Changing an antibody against a Siphonobacter primase-domain protein

The starting design is an antibody Fv whose paired variable domains sit against a largely helical surface of a Primase C-terminal 2 domain-containing protein from Siphonobacter.

Target: MKKLLDYAEDIRQNHPQIWKKGGNTQGNDSYDTLKEIVNRGHFEEKDRAFVQTWNAWKARHQNHTNIAGMVASLKWLAVPEVGLRKMKKVITEEVKKEK

Starting design: VH: QVQLQQSGPRLVRPSQTLSLTCAISGDSITSGDNEWNWIRQSPSRGLEWLGYTYSASPDFNDYAVSVKSRITVNPDTSRNQFTLQLNSVTPEDTALYYCARFNPRSKSEYWGQGTLVTVSS VL: QSALTQPASVSGSPGQSITISCTGTSSDIGRYGFVSWYQQHPDKAPKVLLYYNYKRASGVSSRFSGSKSGNTASLTISGLQAEDQADYHCSSFAGGGALVFGGGTKLTVL

The heavy-chain loops reach target Gly23 to Ser30 and Trp57 to Ala72, with heavy-chain Glu35 forming a salt bridge to target Arg60. The light-chain loops cover target Gln52 to Asn63. Numbering is sequential along each chain. All structures and binding effects here are computed predictions, not experimental findings. Each design is built on the best so far, called the baseline.

Changing heavy-chain Asn103 to Ser and Lys107 to Arg, both in CDR-H3, is a predicted gain for binding. Asn103 only grazes target Gln26, whereas serine hydrogen-bonds to it, as heavy-chain Asn34 and the Arg105 backbone now also do. Position 107 has no lasting contact either way, but the two effects cannot be separated. Both substitutions enter the baseline.

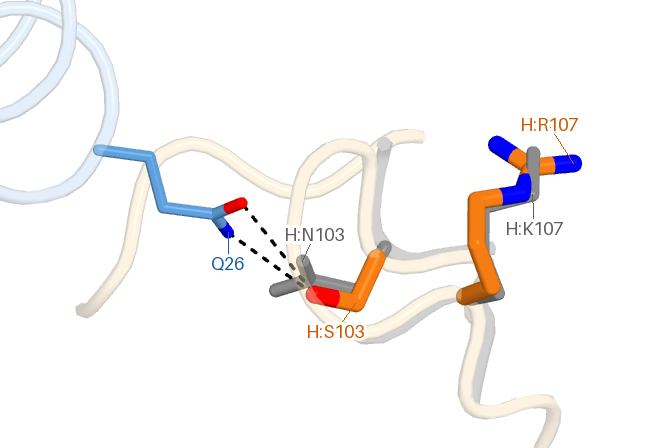
Heavy-chain Asn103 to Ser and Lys107 to Arg with target Gln26, showing old side chains in gray, new ones in orange and the target in blue. Dashes in these pictures mark polar contacts in a single prediction; only those that persist from model to model count as bonds in the text.

Heavy-chain Tyr52 to Asp, in CDR-H2, makes predicted binding much weaker. The tyrosine lies against target Arg60, His61 and His64 and hydrogen-bonds to the Arg60 backbone. The variant has no reliable pose, suggesting that a short acid cannot replace the ring, even near an arginine.

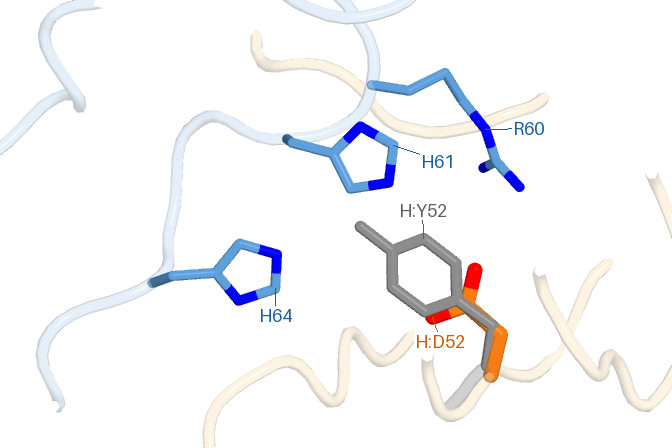
Heavy-chain Tyr52 to Asp, overlaid on the baseline pose, with target Arg60, His61 and His64.

If light-chain Phe34 to Tyr and Gly97 to Trp are tested together, they should come out far behind the baseline. In CDR-L1, Phe34 rests on target Asn55 and Ala56, while tyrosine only skims the helix. In CDR-L3, tryptophan reaches target Ala59 but loses glycine's backbone hydrogen bond to Arg60. Heavy-chain contacts also loosen, so the added bulk may unseat the antibody.

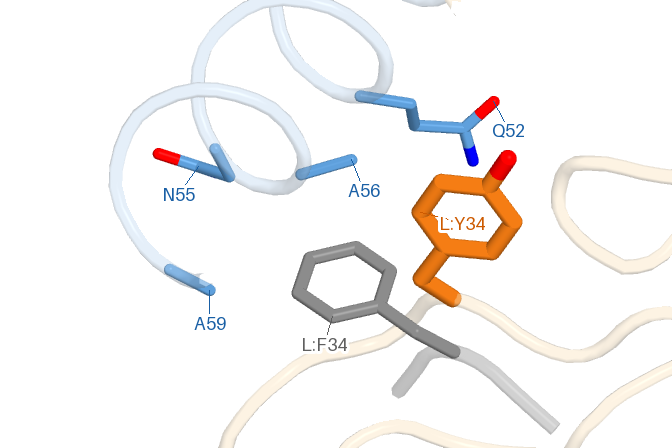
Light-chain Phe34 to Tyr with target Gln52, Asn55, Ala56 and Ala59.

Our model estimates that heavy-chain Pro104 to Ser with light-chain Leu99 to Tyr greatly diminishes binding. The CDR-H3 proline sits against target Trp57, and the CDR-L3 leucine brushes target Arg60. No dependable pose emerges, leaving a looser loop or crowding by tyrosine as possible causes.

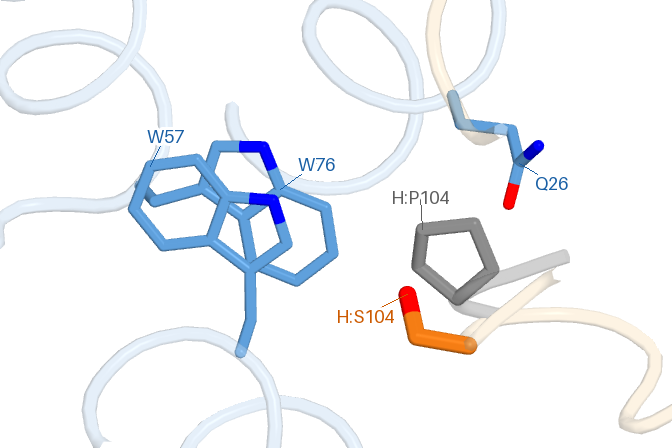
Heavy-chain Pro104 to Ser, overlaid on the baseline pose, with target Gln26, Trp57 and Trp76.

Heavy-chain Asp33 to Asn with light-chain Gly97 to Asn yields a binder expected to grip far less firmly. Asp33, in CDR-H1, hydrogen-bonds to the target backbone from Asn24 to Gly27, at the start of a helix, where exposed NH groups generally suit a negative charge. Neutralizing it may be costly, as may disturbing Gly97's bond to target Arg60. The variant cannot be placed reliably.

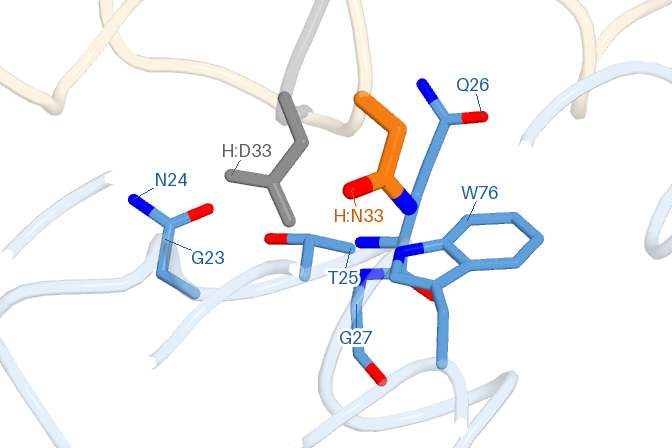
Heavy-chain Asp33 to Asn, overlaid on the baseline pose, with target Gly23 to Gly27.

Heavy-chain Asp33 to Pro alone is a large predicted loss for binding. The pose is again uncertain, but proline's side chain cannot form those hydrogen bonds, and its ring may also distort the loop.

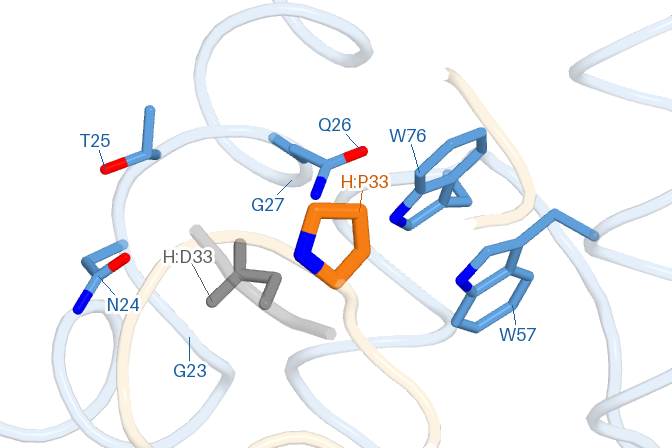
Heavy-chain Asp33 to Pro, overlaid on the baseline pose, with target Gly23 to Gly27.

Heavy-chain Asp59 to Glu, in CDR-H2, makes modelled binding much weaker. Both residues touch target Asn66 and hydrogen-bond to it through their backbone. Elsewhere, heavy-chain Ser103 loses its bond to target Gln26, but the local contacts do not explain so large a drop.

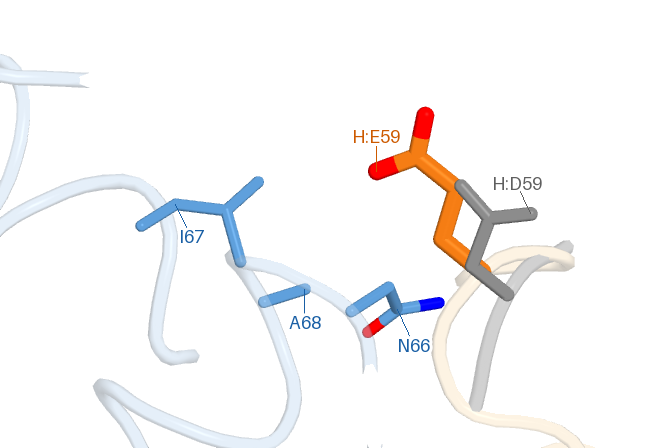
Heavy-chain Asp59 to Glu with target Asn66, Ile67 and Ala68.

If heavy-chain Tyr54 to Val is tested with light-chain Tyr32 to Phe, it should fall far behind the baseline. Tyr54, in CDR-H2, nestles against target Trp57 and His61 and hydrogen-bonds to Trp57, while Tyr32, in CDR-L1, covers target Ala59. Valine has neither ring nor hydroxyl, a plausible cost, though the paired change and an uncertain pose leave the cause open.

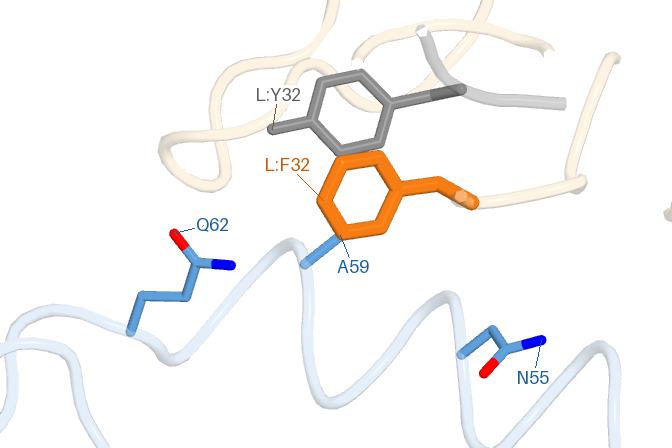
Light-chain Tyr32 to Phe with target Asn55, Ala59 and Gln62.

Our model estimates that heavy-chain Gly32 to Ser with Tyr54 to Leu sharply diminishes binding. Gly32, in CDR-H1, only skirts target Asn24 and Thr25, and the variant finds no convincing pose. Leucine may be a poor substitute for the ring against target Trp57, or the loop may need glycine's flexibility.

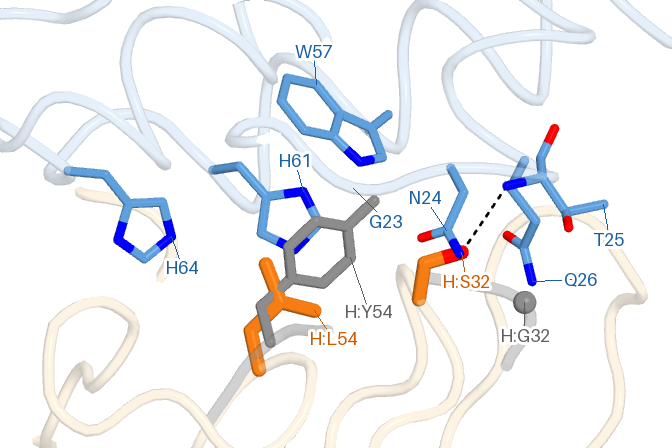
Heavy-chain Gly32 to Ser and Tyr54 to Leu with target Asn24, Thr25, Trp57 and His61.

Heavy-chain Phe60 to Ile, in CDR-H2, yields a binder predicted to grip more firmly. Isoleucine keeps contact with target His64, Ala68 and Gly69 but gives up Ala72. New hydrogen bonds join heavy-chain Tyr52 to target His61 and light-chain Tyr32 to target Gln62, although heavy-chain Asp33 loses contacts. The smaller hydrophobic side chain may let the antibody settle differently. This design becomes the baseline.

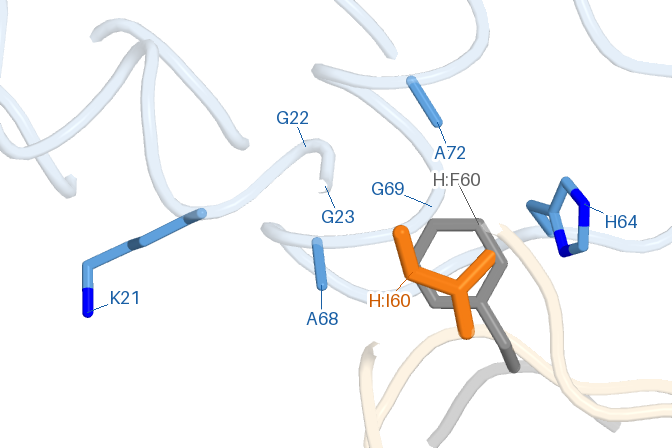
Heavy-chain Phe60 to Ile with target His64, Ala68, Gly69 and Ala72.

Heavy-chain Glu35 to Thr with Ser55 to Thr is a large computed loss for binding. Glu35, in CDR-H1, pairs with target Arg60 and hydrogen-bonds to His61, while Ser55, in CDR-H2, hardly meets target Asn24. Losing the salt bridge is a plausible cause, but the pose is unreliable and neither change is isolated.

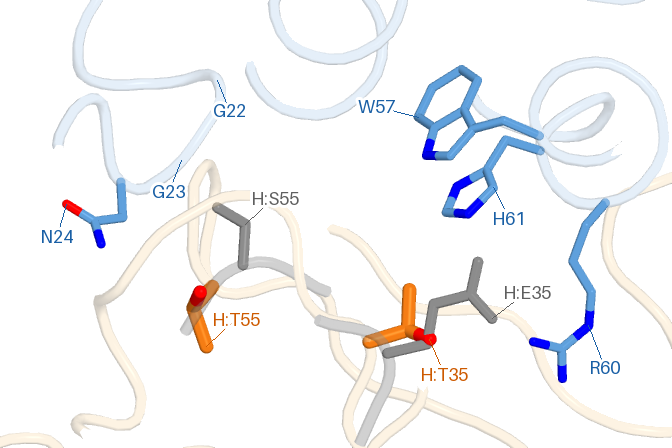
Heavy-chain Glu35 to Thr and Ser55 to Thr, overlaid on the baseline pose, with target Asn24, Arg60 and His61.

Heavy-chain Ala56 to Val leaves predicted binding about the same. Neither residue at this CDR-H2 position holds a target contact, and gains and losses elsewhere appear to offset each other. The baseline keeps alanine.

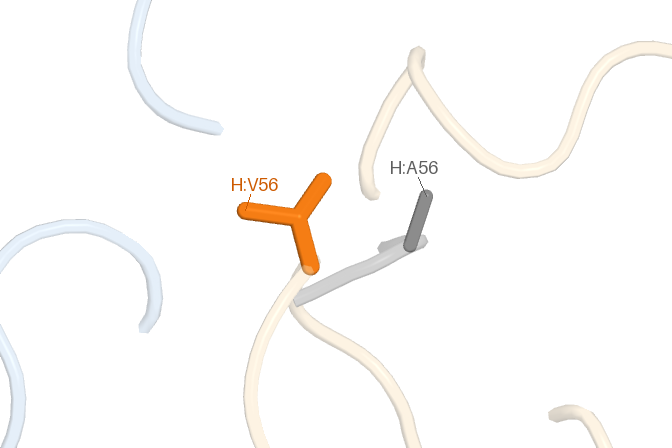
Heavy-chain Ala56 to Val, with the old binder overlaid on the new pose and no target residue close enough to draw.

If heavy-chain Ser31 to Lys and Tyr54 to Ala are tested together, they should trail the baseline by far. Position 31, in CDR-H1, loses a faint contact with target Asn24, and alanine keeps none of the tyrosine's hold on target Trp57 and His61. Every Tyr54 replacement so far fares badly, suggesting the ring matters, though each comes with a second substitution.

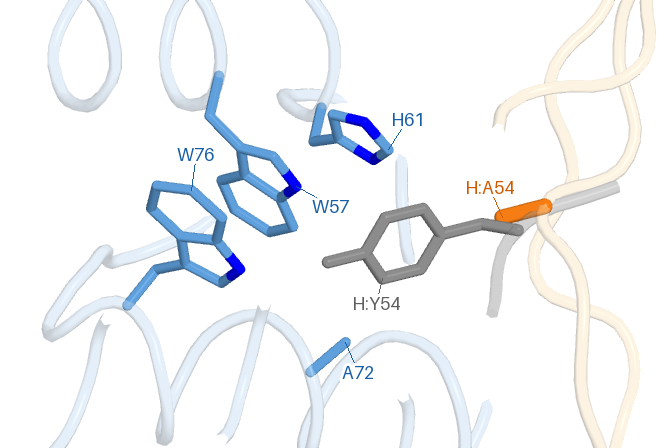
Heavy-chain Tyr54 to Ala with target Trp57, His61, Ala72 and Trp76.

Our model estimates that heavy-chain Asp33 to His diminishes binding. In this baseline the aspartate only grazes target Gly27, whereas histidine leans on target Thr25 and Trp76. Heavy-chain Ile60 loses contact with target Gly69, but the contacts do not clearly explain the decline.

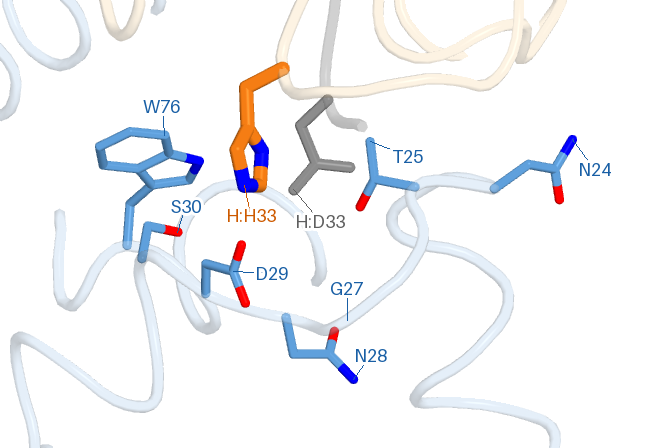
Heavy-chain Asp33 to His with target Thr25, Gly27 and Trp76.

Heavy-chain Asp33 to Leu with light-chain Tyr32 to Asn yields a binder expected to hold far less firmly. Leucine meets target Gln26 and Trp76, while asparagine still touches target Ala59 but loses the bond to Gln62. Heavy-chain Tyr54 also lets go of target Trp57, so the new hydrophobic contacts may come at the expense of established ones.

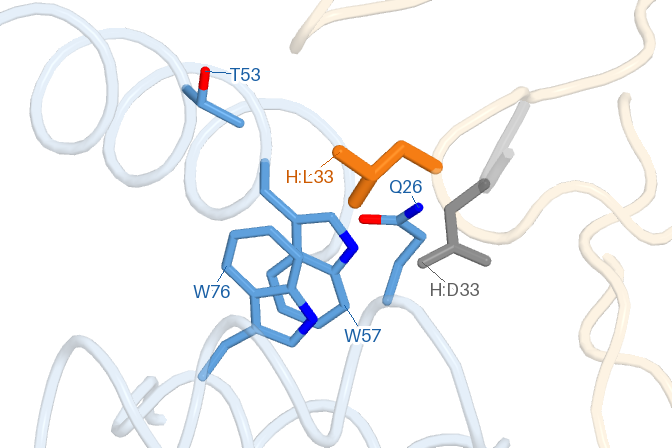
Heavy-chain Asp33 to Leu, with the old binder overlaid on the new pose, beside target Gln26, Trp57 and Trp76.

Heavy-chain Gly32 to Leu with light-chain Gly97 to Leu is a large predicted loss for binding. The first glycine lies lightly against target Asn24 and Gln26, the second against target Ala59, Arg60 and Gln62. No trustworthy pose results, perhaps because one or both loops lack room for a side chain.

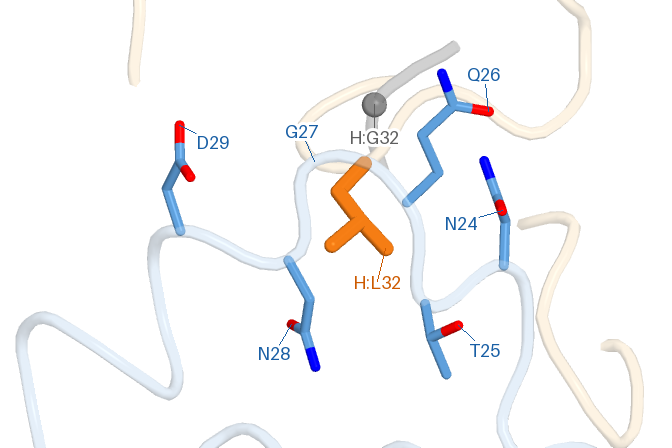
Heavy-chain Gly32 to Leu, overlaid on the baseline pose, with target Asn24 to Asp29.

Heavy-chain Asp59 to Glu with light-chain Phe34 to Leu makes computed binding stronger. Glu59 keeps the backbone bond to target Asn66. Leucine stays on target Asn55 and Ala56 and trades Ala59 for Gln52, while light-chain Tyr52 gains packing and a hydrogen bond at target Thr53. Since Glu59 alone fares badly, leucine may supply the benefit, but that comparison uses an earlier baseline. Both substitutions are carried forward.

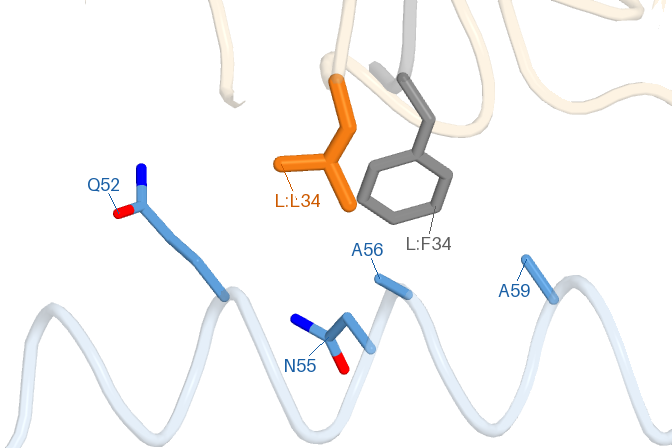
Light-chain Phe34 to Leu with target Gln52, Asn55, Ala56 and Ala59.

If heavy-chain Arg105 to Phe is tested with light-chain Phe93 to Leu, it should come out far behind the baseline. In CDR-H3, phenylalanine touches target Ser30, Phe50 and Thr53 but loses arginine's hydrogen bonds to target Gln26 and Ser30. In CDR-L3, leucine keeps target Ala59 and Arg60 but misses Ala56. Heavy-chain Asp62 also releases target Asn63. Either substitution could be responsible.

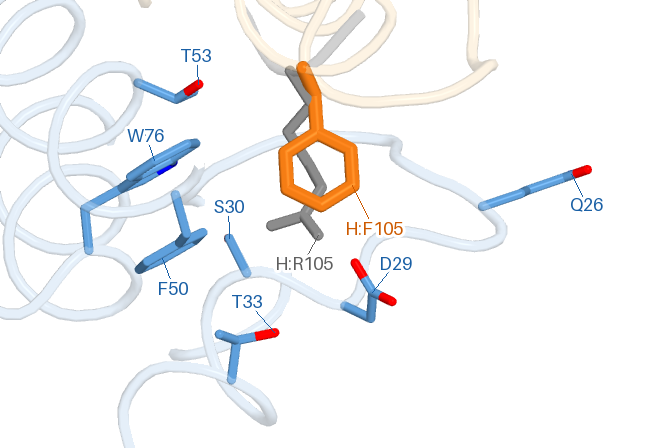
Heavy-chain Arg105 to Phe with target Gln26, Asp29, Ser30, Phe50 and Thr53.

The best design carries heavy-chain Asp59 to Glu, Phe60 to Ile, Asn103 to Ser and Lys107 to Arg, plus light-chain Phe34 to Leu. It is predicted to bind far better than the start, with a confidently modelled interface.

Final design: VH: QVQLQQSGPRLVRPSQTLSLTCAISGDSITSGDNEWNWIRQSPSRGLEWLGYTYSASPEINDYAVSVKSRITVNPDTSRNQFTLQLNSVTPEDTALYYCARFSPRSRSEYWGQGTLVTVSS VL: QSALTQPASVSGSPGQSITISCTGTSSDIGRYGLVSWYQQHPDKAPKVLLYYNYKRASGVSSRFSGSKSGNTASLTISGLQAEDQADYHCSSFAGGGALVFGGGTKLTVL

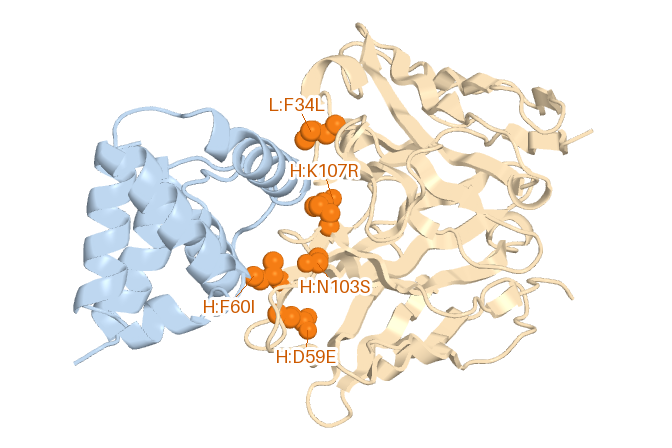
The final complex, with the target pale blue, the binder pale orange and side chains that differ from the start as orange spheres.

Around target Trp57, Arg60 and His61, the predictions favor heavy-chain tyrosines at 52 and 54, an acid at 35 and proline at 104. Near target Gln26 they favor hydrogen-bonding partners: heavy-chain Ser103, Arg105 and Asp33, which binds the target backbone again in the final design. Medium-sized aliphatic side chains suit heavy-chain 60, against target Ala68 and Gly69, and apparently light-chain 34, against target Asn55 and Ala56.

The predictions disfavor stripping the central aromatic rings, trading polar anchors for hydrophobic contact, and enlarging heavy-chain Gly32 or light-chain Gly97. The evidence is most direct at heavy-chain 33, 52 and 60, where single substitutions isolate the effect. The other preferences rest on paired changes.